The target is an AhpC/TSA family protein from Paenibacillus. Its binding site is mostly helical, with adjoining loops and strands, and mixes nonpolar patches with several acidic side chains.

Target sequence: MVNDAGVLKNSHMKFFKSPRNFNVEAGDYFKNFVVNESGLKMYDLIKREHLLAIFLSIDCPTCEDSLHIIDSYSLKKPDVNIAVFINADDVTTQLLNDYYKGRIFISSVGKERMKDELQVFSFPRGFMLNKYGQVLRSEVCGADFAMDMLLMPLRKLSI

Starting nanobody: QVQLVESGGGLVQAGGTLKLSCAASGSFVARFLSAWYRQAPGKQRELVASITRDGRTAYADSVKGRFTISKDNAENTLYLRMNSLKPEDTAVYYCKALKISSADNDDYWGQGTQVTVSS

Here is the predicted structure of the unmutated complex.
Amino acid sequence: MVNDAGVLKNSHMKFFKSPRNFNVEAGDYFKNFVVNESGLKMYDLIKREHLLAIFLSIDCPTCEDSLHIIDSYSLKKPDVNIAVFINADDVTTQLLNDYYKGRIFISSVGKERMKDELQVFSFPRGFMLNKYGQVLRSEVCGADFAMDMLLMPLRKLSI
Amino acid sequence: QVQLVESGGGLVQAGGTLKLSCAASGSFVARFLSAWYRQAPGKQRELVASITRDGRTAYADSVKGRFTISKDNAENTLYLRMNSLKPEDTAVYYCKALKISSADNDDYWGQGTQVTVSS
């Protein structure tokens, strides 16, 4: 019965709910999240003092190109430690795991988790992590050039 | 939605040859990865062979050297040629292709094609 000038006030309070638009940047520590049902955590995947973490989604057309590029790089550079987190169903995730046969760690992570928990909002997205889980570089990655940029910190570390 | 239909199975004696086909029921674009799986009674479905968009192949150790995966993009068809068949190859064979450019997941397995290898 009261006209809802209060709708603006209530709308303002709802408007203060944070949209999740803060990106993870170089220098930040990536969250050490649980990556699968076994309780394995992201930092447990760090080997040879790095982890290249790549985030993909089934509904992302350029993510298919990322899978092709990752396949080629995993064969050419087997010492690069790669993990792929993909928003995909169980059948797709299993097919990828069967194909890569351990050259690449692959786990399904829902889009809501990527956005809300990990602050990954765009795909394909890559992060090069050091042994402490600190981001050395991040790229939107669907091309060979972006992959080369992600790998650049490894050249500096090996010098 | 693309449906994949397997064919070419049958009964064959050990040492024999079969060629399986997988045809799309609608428009089908070459995918990053296409694969053959098999499931023997009481066992989990396992990857047999896979082929990438650019033609790279991979095989389960149990079939390497005996089976050949191939595809014909113009005919929208995936093949599995099986030579030197063993009784252990007896299974229902299924094809799958990765569809990553669409919001629609294809989490469906078709009926497959039965391969039976007798001693």

All structures and binding changes here come from a prediction model, not from measurement. Numbering runs sequentially along each chain rather than by an antibody scheme. Each trial mutates the template, the best nanobody so far.

## Trial 1

The model suggests that isoleucine 100 to valine leaves affinity about where it was. In CDR3, isoleucine rests against target Ile58, Glu64 and Leu67, while the shorter valine holds no steady contact. New packing by binder Phe32 and Leu33 may compensate. The template stays.

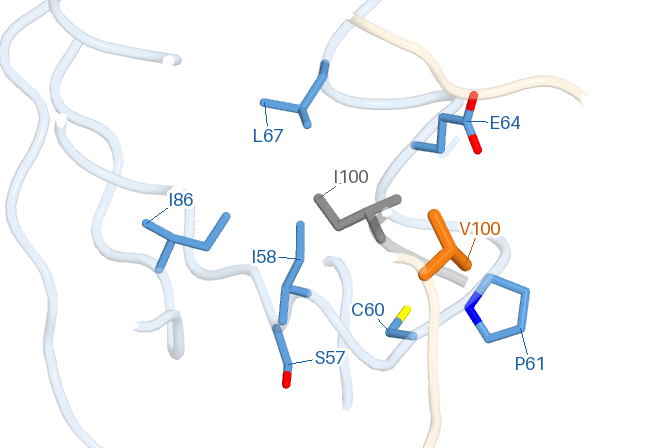
Isoleucine 100 (gray) to valine (orange), with target residues in blue, including Ile58, Glu64 and Leu67. In every panel, a dashed line is a polar contact in that particular model; a bond that most other predictions lack is treated as absent in the text.

## Trial 2

With leucine 33 to tyrosine, arginine 53 to isoleucine and aspartate 54 to glutamine, predicted engagement wanes sharply. In the template, Leu33 touches target Leu95 and Tyr99, Arg53 pairs with target Glu64 and Asp65, and Asp54 grazes target His68. The variant cannot be placed reliably, so lost charge pairing is only one possible cause.

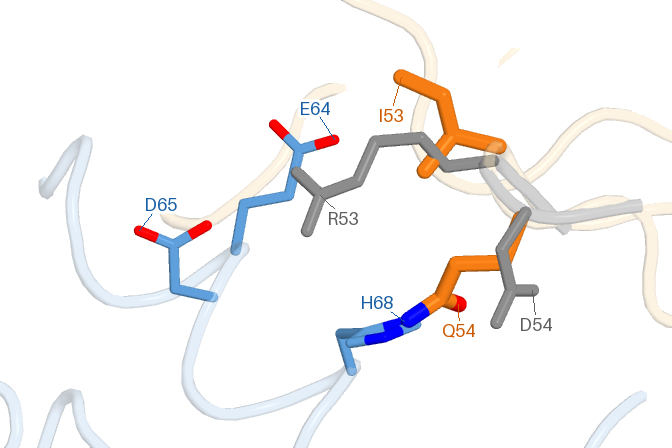
Arginine 53 to isoleucine and aspartate 54 to glutamine, overlaid on the template pose near target Glu64, Asp65 and His68.

## Trial 3

Our model estimates that arginine 53 to serine, alanine 58 to proline and asparagine 105 to leucine greatly diminish binding. Of the replaced residues, only Arg53 makes substantial contact. Losing its salt bridges may matter, as may proline's backbone constraint, but no dependable complex emerges to tell.

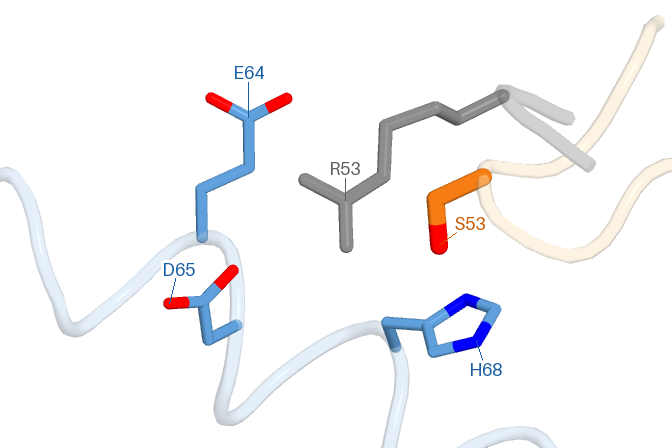
Arginine 53 to serine, overlaid on the template pose near target Glu64, Asp65 and His68.

## Trial 4

Following alanine 103 to glycine and aspartate 107 to histidine, the target is expected to be bound less well than by the template. Binder position 103 has no steady partner either way. His107 replaces a like-charge approach to target Asp89 with a hydrogen bond and touches target Val91, but binder Tyr37 loses its bond to target Asp98. Glycine may also loosen CDR3; the effects are not separated.

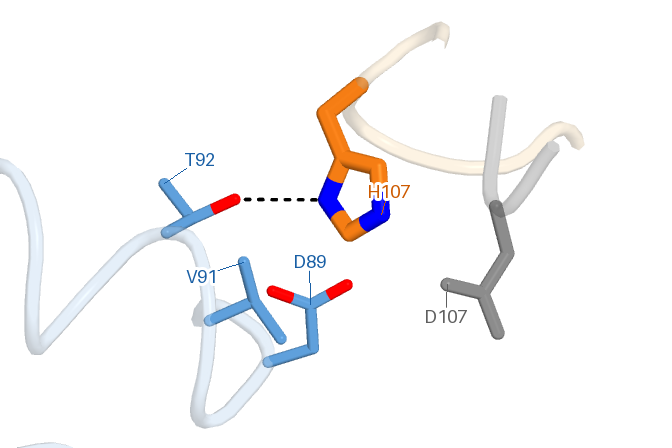
Aspartate 107 to histidine near target Asp89, Val91 and Thr92, with the template overlaid on the new pose.

## Trial 5

Isoleucine 100 to phenylalanine is evaluated. Predicted verdict: gain. The ring keeps target Ile58, Glu64 and Leu67 and adds Ser57, Cys60, Cys63 and Ile86. It probably fills a largely nonpolar pocket that isoleucine and valine leave partly empty, outweighing lost polar links to target Glu64 and Lys101. Phe100 joins the template.

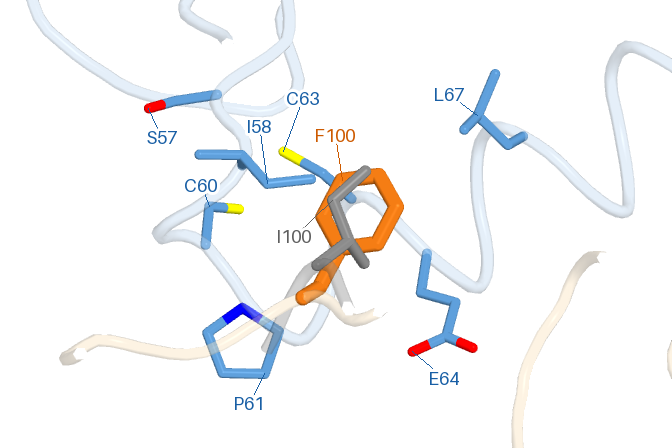
Isoleucine 100 to phenylalanine among target Ser57, Ile58, Cys60, Cys63, Glu64 and Leu67.

## Trial 6

The model suggests that phenylalanine 32 to alanine with aspartate 107 to histidine raises affinity. In CDR1, Ala32 still touches target Glu64 but gives up a backbone hydrogen bond and the ring's broad helix contact. His107 again replaces likely repulsion from target Asp89 with a hydrogen bond, and binder Arg53 regains target Glu64. Neither mutation earns sole credit; both carry forward.

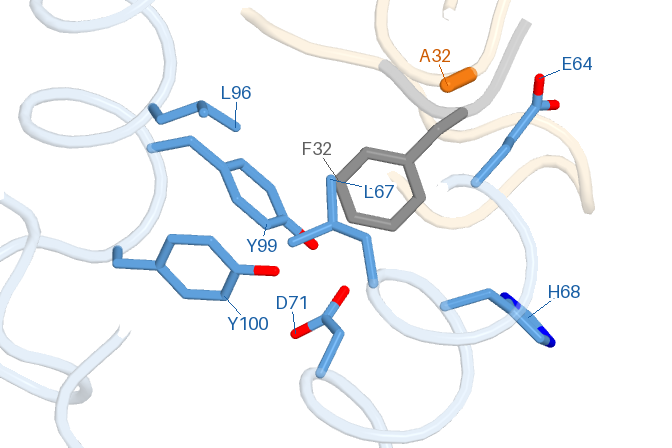
Phenylalanine 32 to alanine beside target Glu64, Leu67, His68, Asp71 and Tyr99.

## Trial 7

With leucine 33 to isoleucine, alanine 58 to serine and aspartate 106 to histidine, modelled engagement intensifies. Ile33 retains target Leu95 and Tyr99. In CDR2, where alanine had no steady partner, Ser58 bonds to the target's Asp98 backbone and touches its Tyr99. His106 trades a glancing contact with target Val91 for packing against target Ile58 and a hydrogen bond to Asp59. The new bonds plausibly help, and all three mutations enter the template.

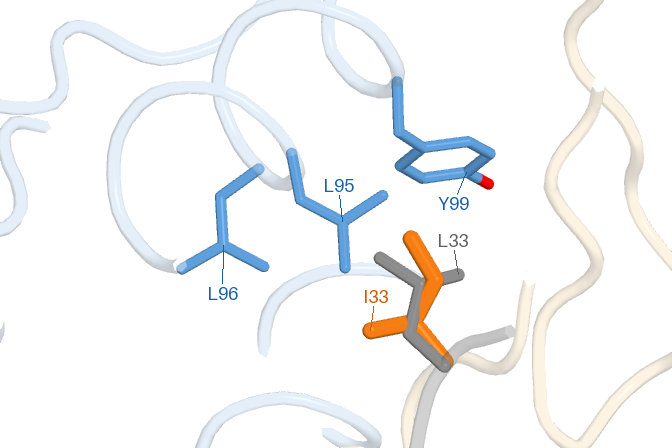
Leucine 33 to isoleucine beside target Leu95, Leu96 and Tyr99.

## Trial 8

Our model estimates that histidine 107 to lysine diminishes binding. Histidine bonds to target Asp89 and lies against Val91 and Thr92, whereas lysine only touches that aspartate. The ring's fit appears to matter more than positive charge.

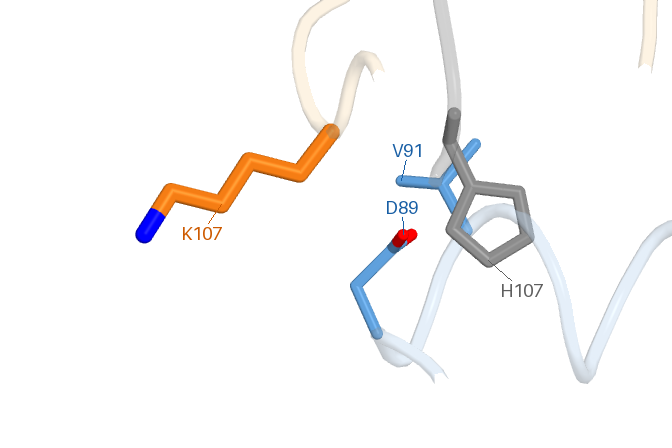
Histidine 107 to lysine near target Asp89 and Val91, with the template overlaid on the new pose.

## Trial 9

Following serine 102 to tyrosine, predicted binding is weaker than the template's. Serine makes a backbone-to-backbone hydrogen bond with target Asp59. Tyrosine instead leans on target Pro61, apparently a poor exchange, and CDR1 loses some contact too.

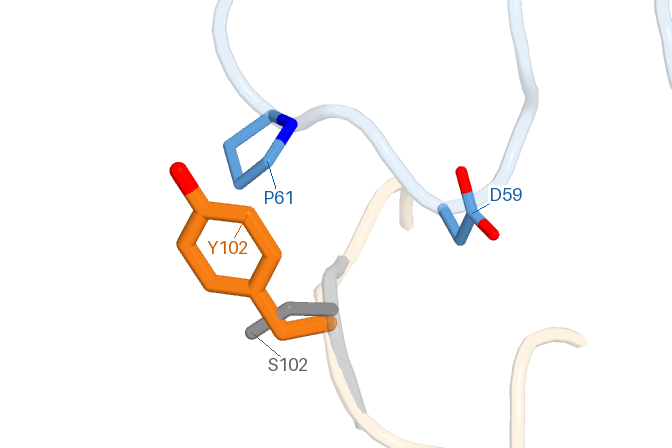
Serine 102 to tyrosine beside target Asp59 and Pro61.

## Trial 10

Leucine 98 to lysine and histidine 107 to tyrosine are evaluated. Predicted verdict: large loss. Both original residues touch target Thr92, and His107 bonds to target Asp89. Burying a charge and enlarging the ring could disrupt this patch, though the variant's placement is too uncertain to confirm it.

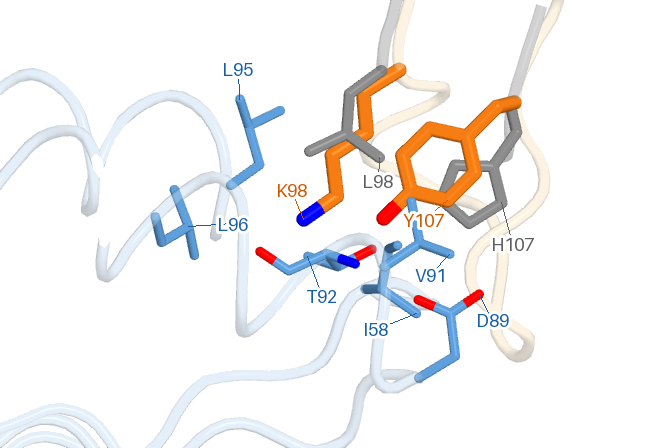
Leucine 98 to lysine and histidine 107 to tyrosine, overlaid on the template pose near target Asp89, Val91 and Thr92.

## Trial 11

The model suggests that threonine 52 to tyrosine, serine 101 to valine and histidine 106 to methionine leave affinity far lower. Tyr52 keeps target Tyr99 and adds His68. Val101 and Met106 shift to target Pro61 and Thr92, abandoning hydrogen bonds to target Ile58 and Asp59. The new packing may not repay those bonds.

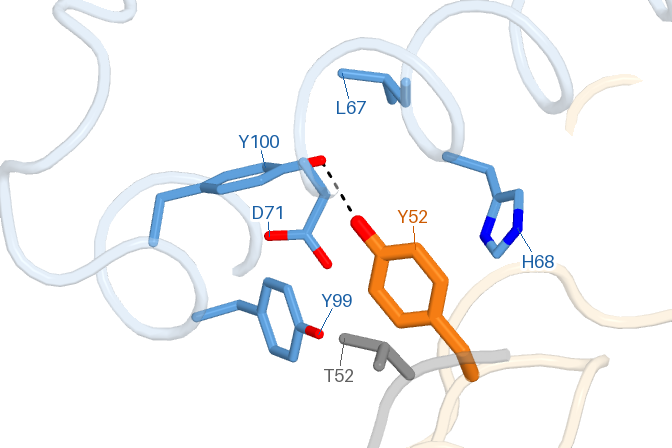
Threonine 52 to tyrosine near target His68 and Tyr99.

## Trial 12

With leucine 98 to methionine, computed engagement falls steeply. Methionine keeps target Thr92 and adds Ile58, while binder Ala32 loses its backbone bond to target Glu64. These small shifts do not explain so large a loss.

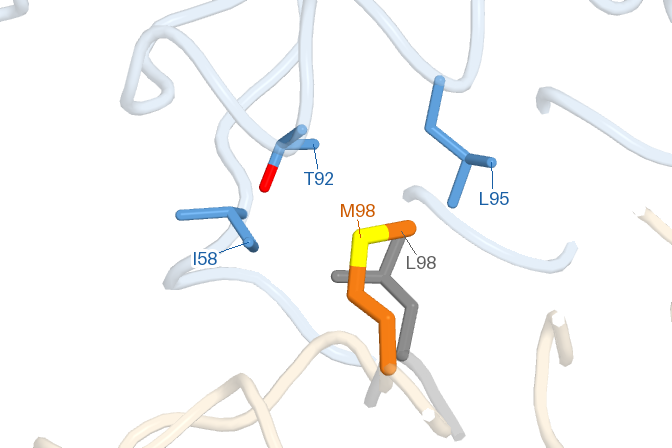
Leucine 98 to methionine beside target Ile58, Thr92 and Leu95.

## Trial 13

Our model estimates that alanine 32 to asparagine with arginine 56 to tyrosine greatly weakens binding. Asn32 merely brushes target Glu64, losing alanine's backbone bond and contact with target Leu67. Tyr56 keeps target Tyr99 but not Leu75. Either retreat from the helices could contribute.

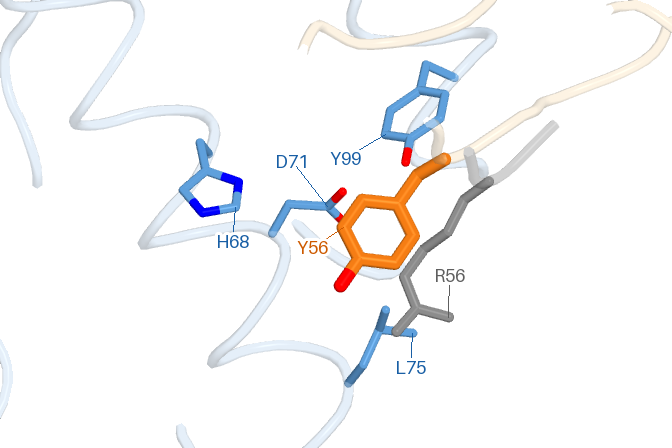
Arginine 56 to tyrosine near target His68, Asp71, Leu75 and Tyr99.

## Trial 14

Following isoleucine 33 to valine, alanine 35 to tryptophan and serine 101 to leucine, expected binding is far poorer than the template's. Beforehand, Ile33 contacts target Leu95 and Tyr99, Ala35 just reaches that leucine, and Ser101 pairs backbones with target Ile58. Tryptophan might crowd the interface, but there is no trustworthy pose to check.

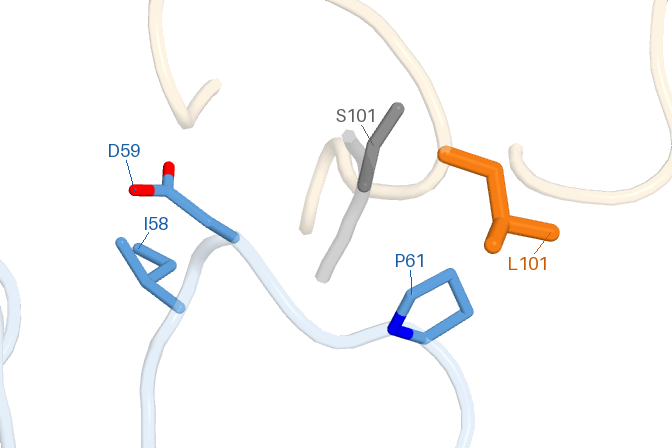
Serine 101 to leucine, overlaid on the template pose near target Ile58, Asp59 and Pro61.

## Trial 15

Serine 101 to aspartate is evaluated. Predicted verdict: large loss. The backbone bond to target Ile58 survives, so the contacts offer no explanation. Repulsion from nearby target Asp59 is one possibility.

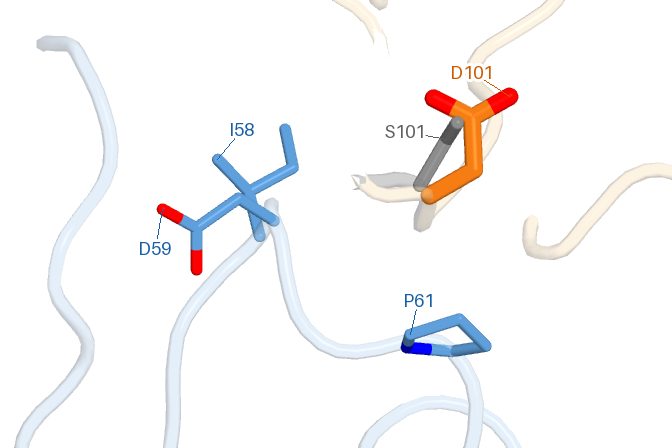
Serine 101 to aspartate beside target Ile58, Asp59 and Pro61.

## Trial 16

The model suggests that threonine 52 to serine, asparagine 105 to aspartate and histidine 107 to asparagine leave affinity much lower. Ser52 retains target Tyr99, and binder position 105 still lacks a steady partner. Asn107 scarcely reaches target Asp89, losing histidine's hydrogen bond and packing. That loss and the added negative charge are both suspects.

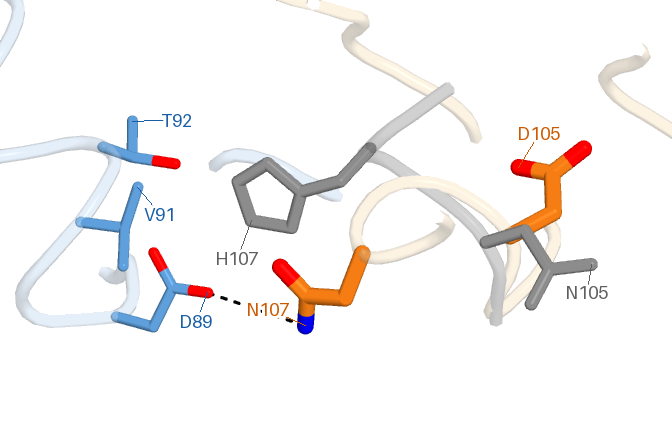
Asparagine 105 to aspartate and histidine 107 to asparagine, with target Asp89, Val91 and Thr92.

## Trial 17

With arginine 53 to tyrosine, phenylalanine 100 to histidine and histidine 107 to threonine, predicted engagement drops sharply. The mutations replace the charged partner of target Asp65, the nonpolar pocket ring and the partner of target Asp89 at once. No reliable arrangement emerges, and their effects cannot be separated.

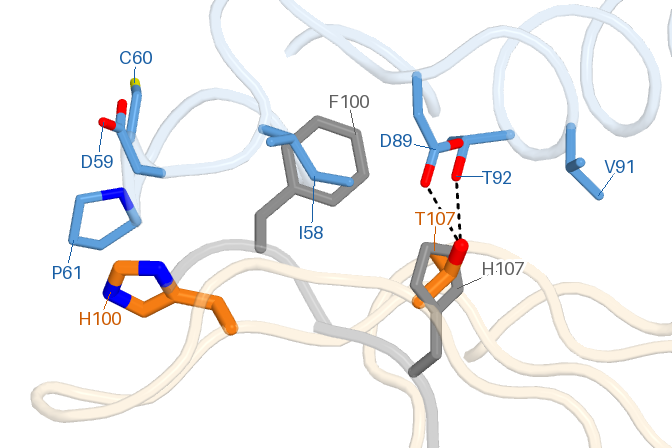
Phenylalanine 100 to histidine and histidine 107 to threonine, overlaid on the template pose near target Ile58, Cys60, Asp89 and Thr92.

## Trial 18

Our model estimates that serine 58 to asparagine greatly diminishes binding. Contact with target Tyr99 persists, but the hydrogen bond moves from the target's Asp98 backbone to its Lys101. The short hydroxyl seems better matched to this spacing than the longer amide.

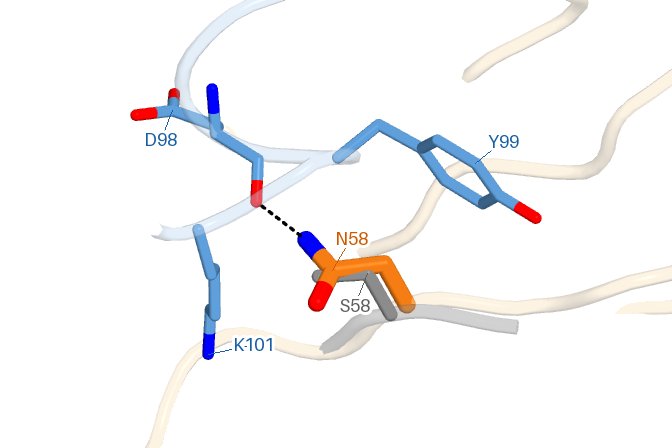
Serine 58 to asparagine beside target Asp98, Tyr99 and Lys101.

## The resulting design

The best design is the template from trial 7, with predicted binding far better than the start's and a confidently modelled interface. It carries Ala32, Ile33, Ser58, Phe100, His106 and His107.

Final sequence: QVQLVESGGGLVQAGGTLKLSCAASGSFVARAISAWYRQAPGKQRELVASITRDGRTSYADSVKGRFTISKDNAENTLYLRMNSLKPEDTAVYYCKALKFSSADNHHYWGQGTQVTVSS

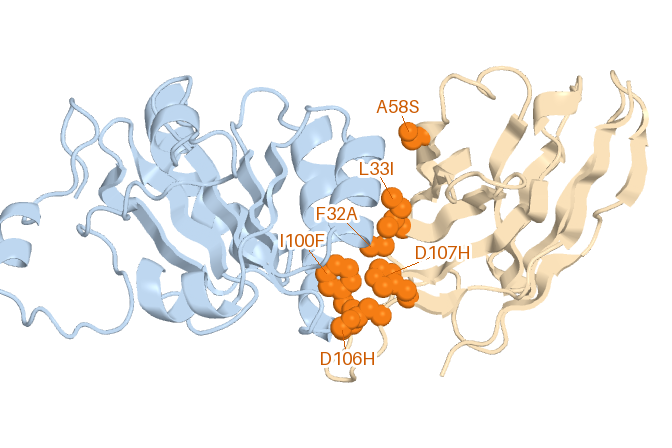
The final complex, with the target pale blue, the binder pale orange and side chains that differ from the start as orange spheres.

## What this target wants

The predictions favor an interface led by CDR3. Binder position 100 does best with a nonpolar aromatic ring against target Ile58, Cys63, Leu67 and Ile86, the only gain traced to a single mutation. Serines at binder 101 and 102 suit backbone pairing with target Ile58 and Asp59. Histidines at binder 106 and 107 offer hydrogen bonds to target Asp59 and Asp89, and leucine is preferred at binder 98.

Along the helices, the favored binder has Ser58 bonded to the target's Asp98 backbone, nonpolar Ile33 against target Leu95 and Tyr99, small Ala32 beside target Glu64, positive Arg53 at target Asp65, and long Arg56 reaching target Leu75. Apart from Ser58, these preferences rest on combined mutations.

The predictions argue against acidic residues near the target's aspartates, larger side chains at binder 101 and 102, and lysine in place of His107. Even mild substitutions, such as methionine at binder 98 or asparagine at binder 58, can cost much predicted affinity despite making a new contact.